# Shaping a Small Binder for a Bacterial DUF4375 Protein

The target is a bacterial protein containing DUF4375, a domain of unknown function. Its binding site is mostly helical and rich in acidic side chains. Our binder has 89 residues and three helices.

Target sequence: MNKLDAQSVIEELEAEINNGGLDQYFTNSAGDRAHQAVRALRAVRAEHTATIIERAIAKFPNALVPGERDLRLDILEDLSPHGDLFAAEDAAFLEYRDDLAGLVAAYLERT

Starting binder: QRRRRRTRAERERRREERQERENGKFKENFNQLADLFIANGNLTEDEARDFLAEFERELDEAPDPEDAFDALHALFRELIRIVQENRRR

Predicted starting complex, target first:
């Protein structure tokens, strides 16, 4: 994964969670890249945040978030019909224990 | 036991219903975050009040939260920047 893709994936994840939580993230096209987001978070050394996203992913069958959005939405309607399945992960993410902006900036400066 | 597949129209309707629920989360998330940061000493009550007032203004001025999305995200990022700066002190 190149550095600009890692930045893009993390910023998209952050924007969706800030606006409507992980439920919005997995509902929208940003969720197509959920597994890439975990890899990007670990690449920038946002380990706490990566663990949060992995806990959310683990709630999907086989810990696999479908890249195909219609299938993912069908699964979400079964798992989280009221959109509250990820409330604990949303709260943990929004504590911002990792300085995501700083970690991404440092990552982009590394060779 | 056979599970009925959703039609295209049902998927679109459910996506819209989900989006409406998720737009309400933005305000709840902001309030919860501000309360946490105040309790931890990383944000003053006056700072939280100012951010909340501007947050509400952006929501009121847009036809819906999607139209205000970039501005609301910028407010979240500014709040987080202040909190991270205060944590380093």
């Amino acid at each position: 994964m190149n550095k600009l893709d890692a930045q893009s994936v993390i910023e998209e994840l952050e924007a969706e969670i800030n606006n409507g939580g992980l439920d919005q993230y997995f509902t929208n096209s940003a969720g197509d890249r959920a597994h890439q987001a975990v890899r990007a978070l670990r690449a920038v050394r946002a380990e706490h945040t990566a663990t949060i996203i992995e806990r959310a992913i683990a709630k999907f069958p086989n810990a696999l978030v479908p890249g195909e959005r219609d299938l993912r939405l069908d699964i979400l309607e079964d798992l989280s019909p009221h959109g509250d399945l990820f409330a604990a992960e949303d709260a943990a993410f929004l504590e911002y224990r990792d300085d995501l902006a700083g970690l991404v900036a440092a990552y982009l400066e590394r060779t | 036991q056979r599970r009925r597949r959703r039609t295209r129209a049902e998927r679109e309707r459910r996506r819209e219903e989900r989006q409406e629920r998720e737009n309400g989360k933005f305000k709840e998330n902001f309030n919860q975050l501000a309360d946490l940061f105040i309790a931890n000493g990383n944000l003053t009550e006056d700072e939280a009040r100012d951010f909340l007032a501007e947050f509400e203004r952006e929501l009121d001025e847009a036809p819906d939260p999607e139209d205000a999305f970039d501005a609301l995200h910028a407010l979240f990022r500014e709040l987080i920047r202040i909190v991270q700066e205060n944590r380093r002190r």

All structures and binding outcomes here come from computation, and none has been measured. Each mutant is compared with the baseline, the best design so far. Mutated residues belong to the binder, and the residues they touch belong to the target.

## 1. Gln1 to Gly, Arg3 to Trp, Phe26 to Ser

Gln1 has no lasting contact, Arg3 salt-bridges Asp78, and Phe26 touches Asn18 and Asn19. Is this mutant predicted to bind more tightly than the starting design?

Result: Yes, far more tightly, making it the baseline. Trp3 lies against Pro61 and Ile75, a nonpolar patch that plausibly suits its ring. Ser26 keeps a backbone hydrogen bond to Asn19, and binder Asn29 reaches target Asn18. No single mutation can claim the credit.

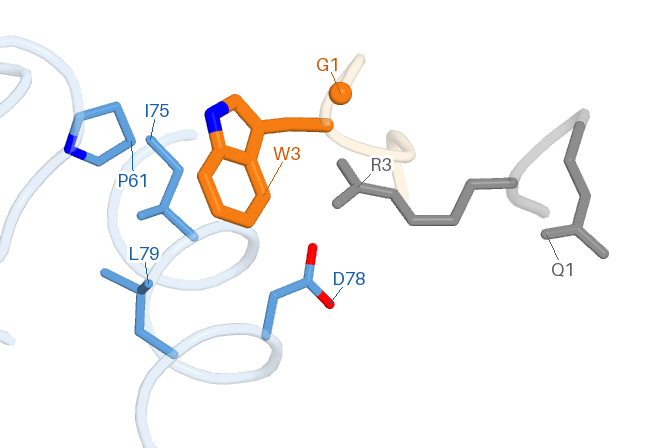
Arg3 to Trp and Gln1 to Gly near Pro61, Ile75 and Asp78, with the old binder overlaid on the new pose, old side chains gray, new ones orange and target residues blue. Only one of the repeated predictions is pictured each time, with dashes for its possible hydrogen bonds; the text goes by what most predictions agree on, which may be fewer bonds.

## 2. Asn31 to Leu, Asp67 to Glu, Ile80 to Met

Only Ile80 touches the target, at Tyr96. Do these mutations weaken or strengthen predicted binding?

Result: They weaken it greatly. Met80 still meets Tyr96, but binder Gln84 and Arg87 lose hydrogen bonds nearby, suggesting that helix 3 sits less well.

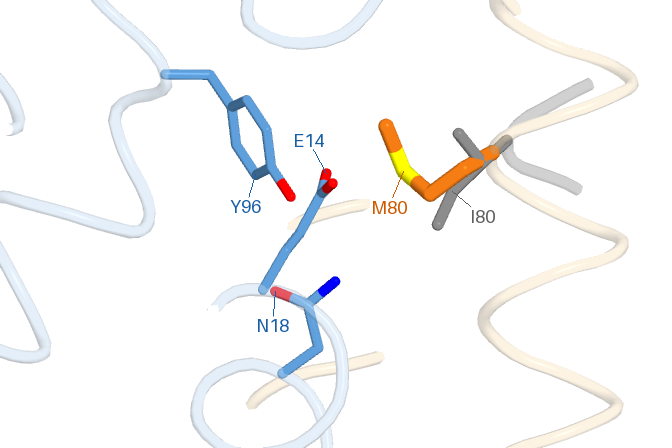
Ile80 to Met near Asn18 and Tyr96, with the old binder overlaid on the new pose.

## 3. Arg21 to Ser, Lys25 to Gln, Ser26 to Val

These residues hydrogen-bond to the backbone of His82, Gly83 and Asn19, respectively. What do the mutations do to modelled binding?

Result: They weaken it severely, leaving no reliable docked structure. Removing positive charge beside an acidic target may contribute.

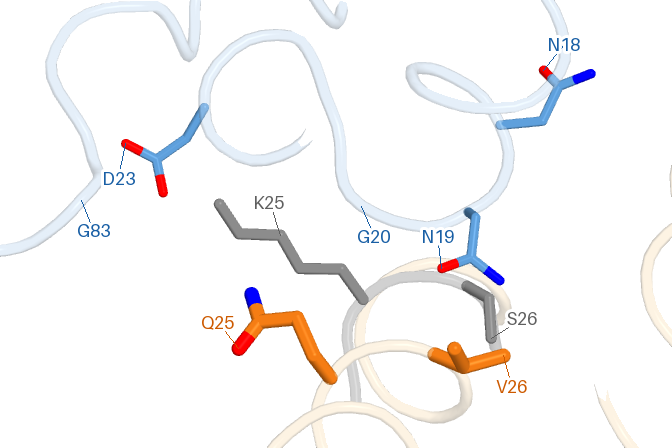
Lys25 to Gln and Ser26 to Val near Asn19, Gly20 and Gly83.

## 4. Arg15 to Lys, Leu36 to Ile, Phe76 to Tyr

Arg15 sits near the like-charged Arg69, Leu36 touches Glu95, and Phe76 touches Asn18. Is predicted binding weaker or stronger?

Result: Much weaker. Tyr76 adds a hydrogen bond to Asn18's backbone, but Ile36 loses Glu95 and Lys15 remains near Arg69. Even conservative swaps can be costly together.

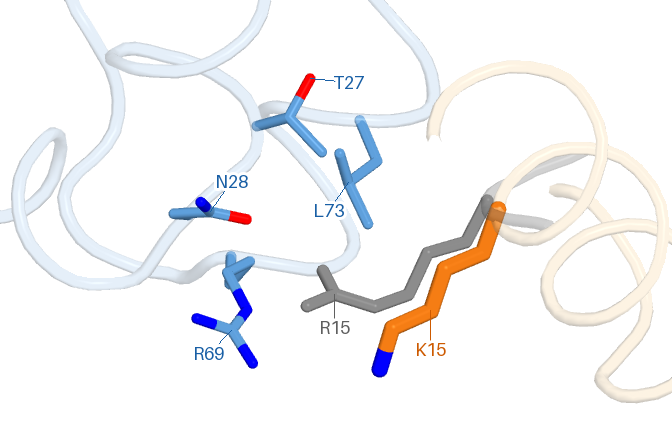
Arg15 to Lys near Arg69 and Leu73.

## 5. Ser26 to Tyr, Phe69 to Val, Gln84 to His

Ser26 meets Asn19, Phe69 rests on Ala15 and Asn19, and Gln84 bonds to Tyr96's backbone. How is the computed favourability of binding affected?

Result: It drops sharply, and the binder's placement becomes uncertain. Crowding at position 26 or lost packing at 69 could be responsible.

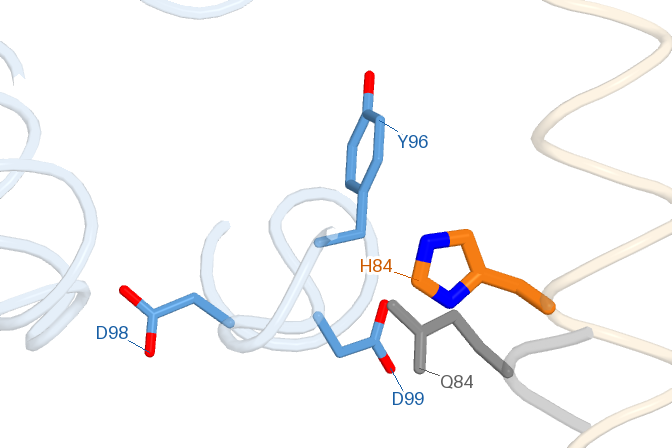
Gln84 to His near Tyr96 and Asp99.

## 6. Arg5 to His

Arg5 forms a salt bridge with Asp74. Is the mutant predicted to bind more tightly?

Result: No, about as tightly, so the baseline stays. His5 makes no lasting contact, but binder Arg15 picks up target Asp70, perhaps compensating.

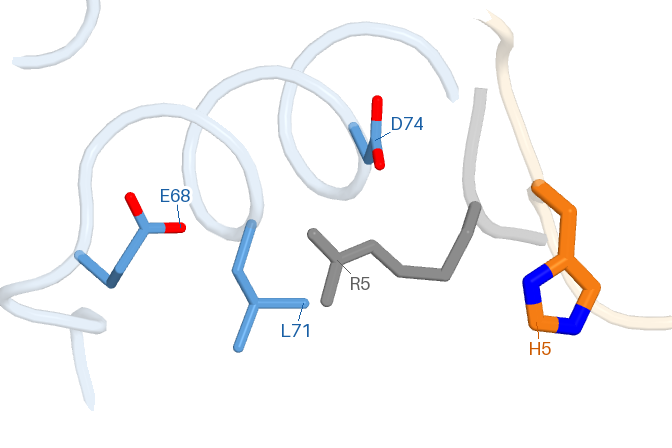
Arg5 to His near Leu71 and Asp74.

## 7. Arg6 to Met

Arg6 pairs with Asp74 and Asp78. Does methionine weaken or strengthen predicted binding?

Result: It strengthens it and joins the baseline. Met6 nestles against Leu73, Asp74 and Glu77, while binder Arg5 settles onto target Leu71 and Asp74. Closer packing apparently outweighs the lost salt bridges.

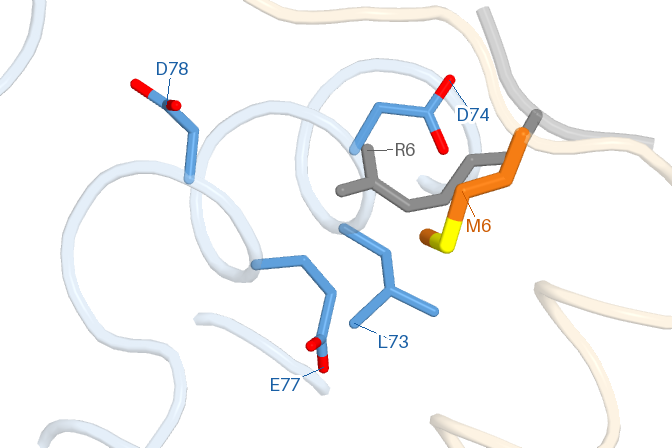
Arg6 to Met near Leu73, Asp74, Glu77 and Asp78.

## 8. Asn40 to Gln

Asn40 has no regular target partner. What does lengthening it do to modelled binding?

Result: It strengthens binding, and the mutation is kept. Gln40 has no partner either. Binder Arg77 gains a salt bridge to target Glu14, but the contacts offer no direct explanation.

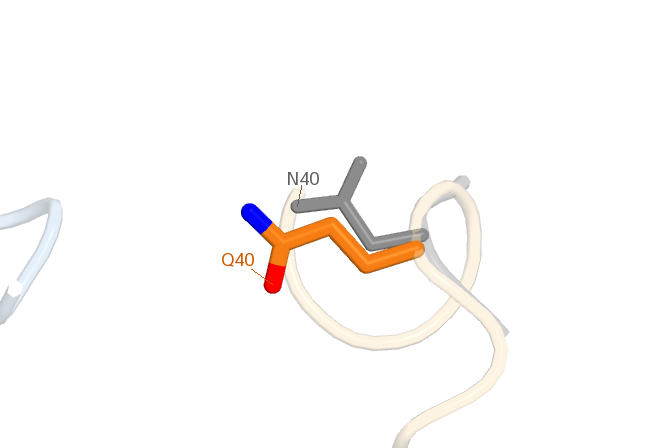
Asn40 to Gln, with no target residue close enough to draw.

## 9. Arg15 to Leu

Arg15 now salt-bridges Asp70 and touches Leu73. Is predicted binding weaker or stronger with leucine?

Result: Neither, and the baseline stands. Leu15 only grazes Thr27 and Arg69, so this salt bridge seems dispensable.

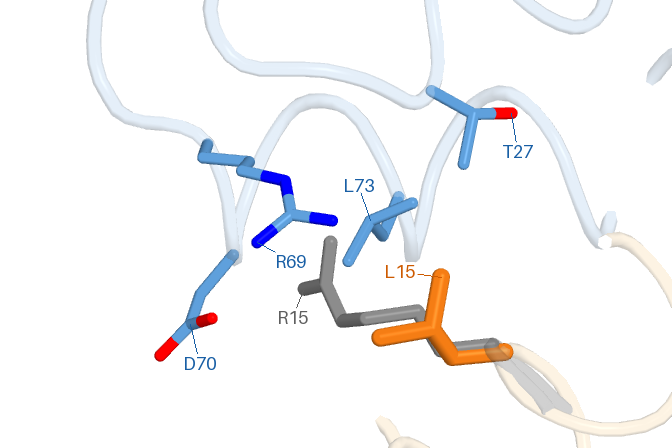
Arg15 to Leu near Thr27, Arg69, Asp70 and Leu73.

## 10. Arg18 to Glu

Arg18 bridges Asp23 and Glu77 and bonds to the backbone of Leu76 and Ser80. How is the computed favourability of binding affected?

Result: It falls steeply. Glu18 loses that network and merely brushes Thr27. The neighbouring acids probably repel its negative charge.

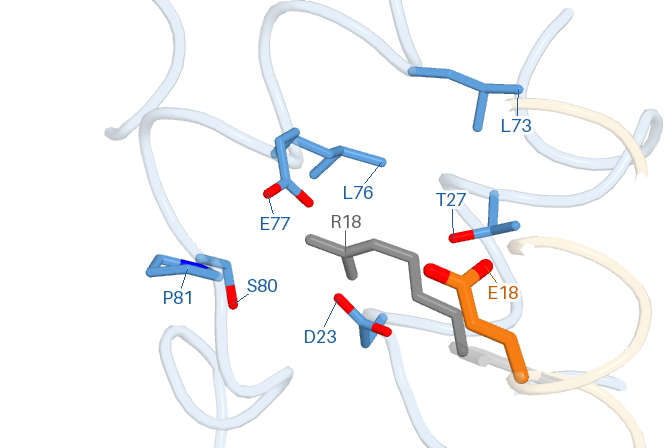
Arg18 to Glu near Asp23, Thr27, Glu77 and Ser80.

## 11. Arg21 to Phe

Arg21 leans on His82 and hydrogen-bonds to its backbone. Is the mutant predicted to bind more tightly?

Result: No, far less tightly. Phe21 hardly reaches Gly83, and binder Arg18 loses target Glu77. This loop seems to need a long hydrogen-bond donor, which the earlier serine also fails to supply.

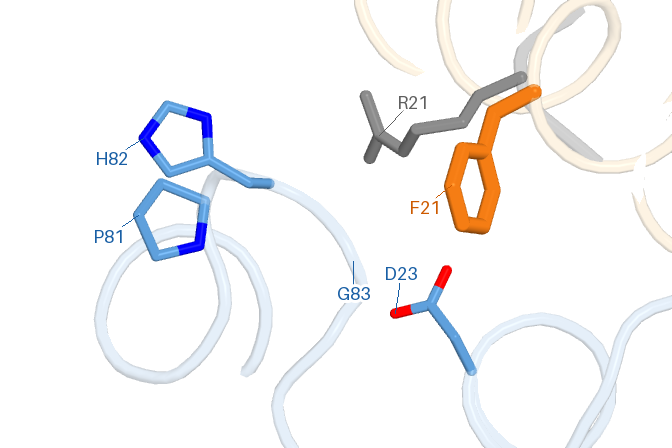
Arg21 to Phe near Pro81, His82 and Gly83.

## 12. Arg15 to Asp, Glu22 to His, Phe76 to Met

Arg15 pairs with Asp70, Glu22 touches Gln24 near the like-charged Asp23, and Phe76 meets Asn18. Do the mutations weaken or strengthen predicted binding?

Result: They weaken it greatly. His22 bonds to Asp23 and Met76 retains Asn18, but Asp15 loses the salt bridge, and binder Trp3 and Arg5 shed contacts. Since leucine is tolerated at 15, the new negative charge is a likelier suspect than the missing bridge, though the other mutations may contribute.

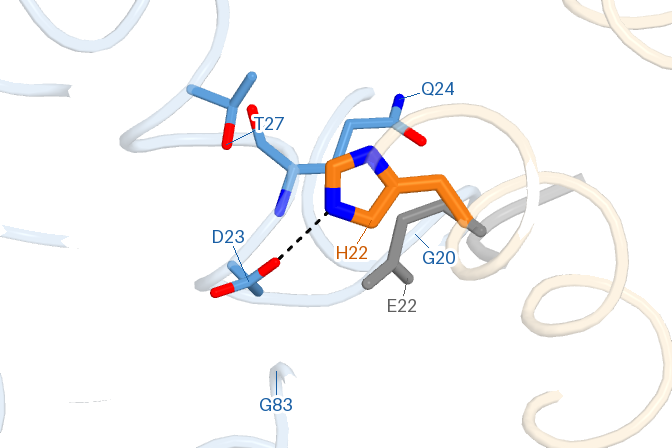
Glu22 to His near Asp23, Gln24 and Thr27.

## 13. Lys25 to Leu

Lys25 rests against Gly20. What does leucine do to modelled binding?

Result: It weakens binding. Leu25 keeps that contact, while binder Trp3 slips off target Pro61. Lysine's charge may help position the binder on this acidic surface.

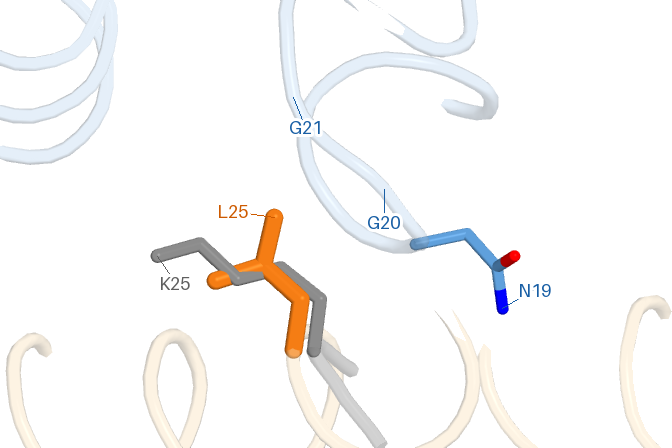
Lys25 to Leu near Asn19, Gly20 and Gly21.

## 14. Arg14 to Val

Arg14 salt-bridges Glu77 and bonds to Pro81's backbone. Is predicted binding weaker or stronger with valine?

Result: Neither, so Arg14 remains. Val14 sits against Leu73 and Glu77, possibly trading polar bonds for comparable packing.

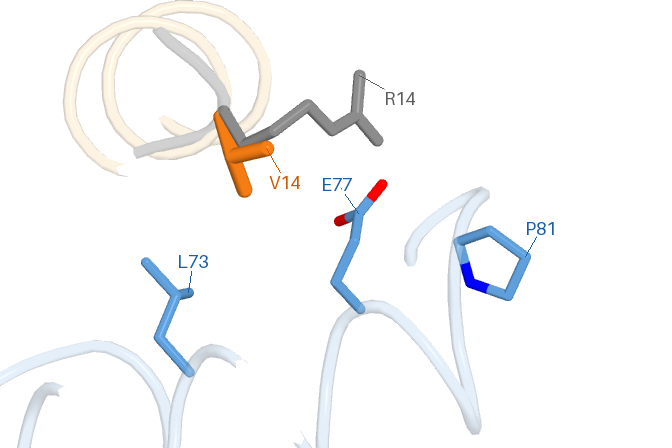
Arg14 to Val near Leu73, Glu77 and Pro81.

## 15. Gln19 to Ala, Lys25 to Glu, Ser26 to Asn

Gln19 has no stable contact, Lys25 touches Gly20, and Ser26 bonds to Asn19. How is the computed favourability of binding affected?

Result: It goes far down. Glu25 and Asn26 scarcely touch the target, and neighbouring contacts loosen. Charge reversal at 25 and added bulk at 26 are both plausible causes.

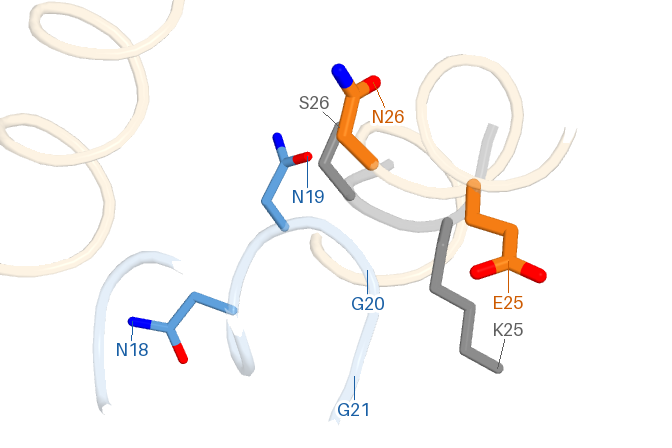
Ser26 to Asn and Lys25 to Glu near Asn19 and Gly20.

## 16. Phe37 to Tyr

Phe37 just grazes Glu95. Is the mutant predicted to bind more tightly?

Result: No, less tightly. Tyr37 bonds to Leu94's backbone, but binder Leu33 and Arg77 lose target Tyr96 and Glu14, respectively. Accommodating the hydroxyl may shift the binder.

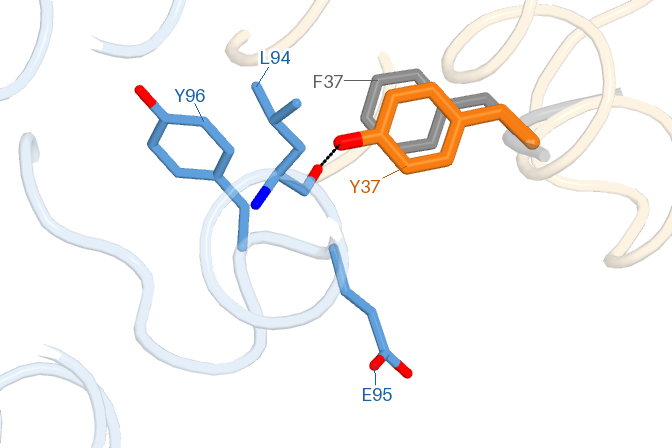
Phe37 to Tyr near Leu94, Glu95 and Tyr96.

## 17. Glu22 to Arg, Asn29 to Asp, Leu36 to Gly

Glu22 lies near Asp23, Asn29 bonds to the backbone of Ile17 and Asn18, and Leu36 touches Glu95. Do the mutations weaken or strengthen predicted binding?

Result: They weaken it greatly. Arg22 gains a salt bridge to Asp23, but Asp29 and Gly36 lose contact, and binder Ser26 leaves target Asn19. Aspartate cannot donate asparagine's side-chain hydrogen bonds, and glycine may loosen the helix.

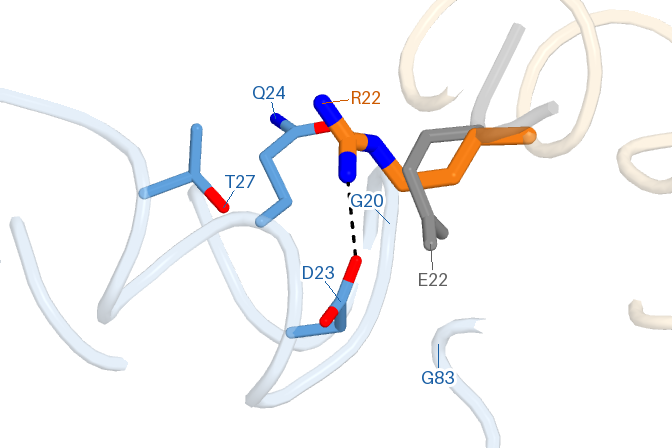
Glu22 to Arg near Gly20, Asp23 and Gln24.

## 18. Leu36 to Val, Phe55 to Ala, His73 to Arg

Leu36 touches Glu95, Phe55 has no lasting target contact, and His73 rests on Ala15. What do the mutations do to modelled binding?

Result: They strengthen it, and all are kept. Val36 and Arg73 retain their partners. Binder Phe30 and Leu33 gain packing on target Asn18, while Ile80 leaves target Tyr96. The helices may settle differently, though the responsible mutation is unclear.

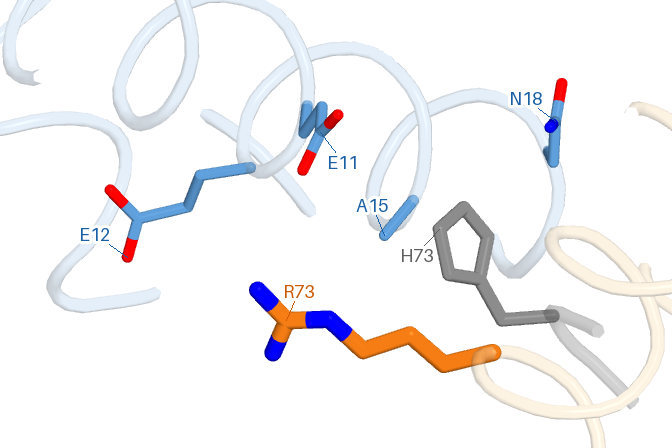
His73 to Arg near Glu11, Glu12, Ala15 and Asn18.

## What this target wants

Mutant 18 is the best design, with a confidently modelled interface and far stronger predicted binding than the start. It carries Gly1, Trp3, Met6, Ser26, Val36, Gln40, Ala55 and Arg73.

Final binder: GRWRRMTRAERERRREERQERENGKSKENFNQLADVFIAQGNLTEDEARDFLAEAERELDEAPDPEDAFDALRALFRELIRIVQENRRR

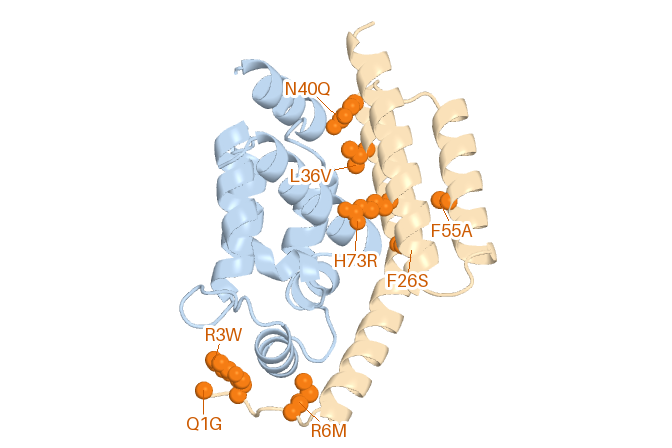
The final complex, target pale blue and binder pale orange, with side chains that differ from the start as orange spheres.

The predictions most clearly favor binder Arg18 between target Asp23 and Glu77, Arg21 at the target's His82 loop, and Lys25 beside target Gly20. Arginines 5, 14 and 15 are individually more forgiving.

They also favor nonpolar packing in the binder's opening loop: Met6 against target Leu73 and, with less direct evidence, Trp3 over target Pro61 and Ile75. Around target Asn18 and Asn19, the best design uses a small Ser26, a hydrogen-bonding Asn29, and hydrophobic Leu33, Phe69 and Phe76, though none is tested alone.

The predictions argue against acid at binder position 18, nonpolar replacements at 21 and 25, and tyrosine at 37. An added hydrogen bond or salt bridge is no guarantee of better predicted binding when other contacts give way.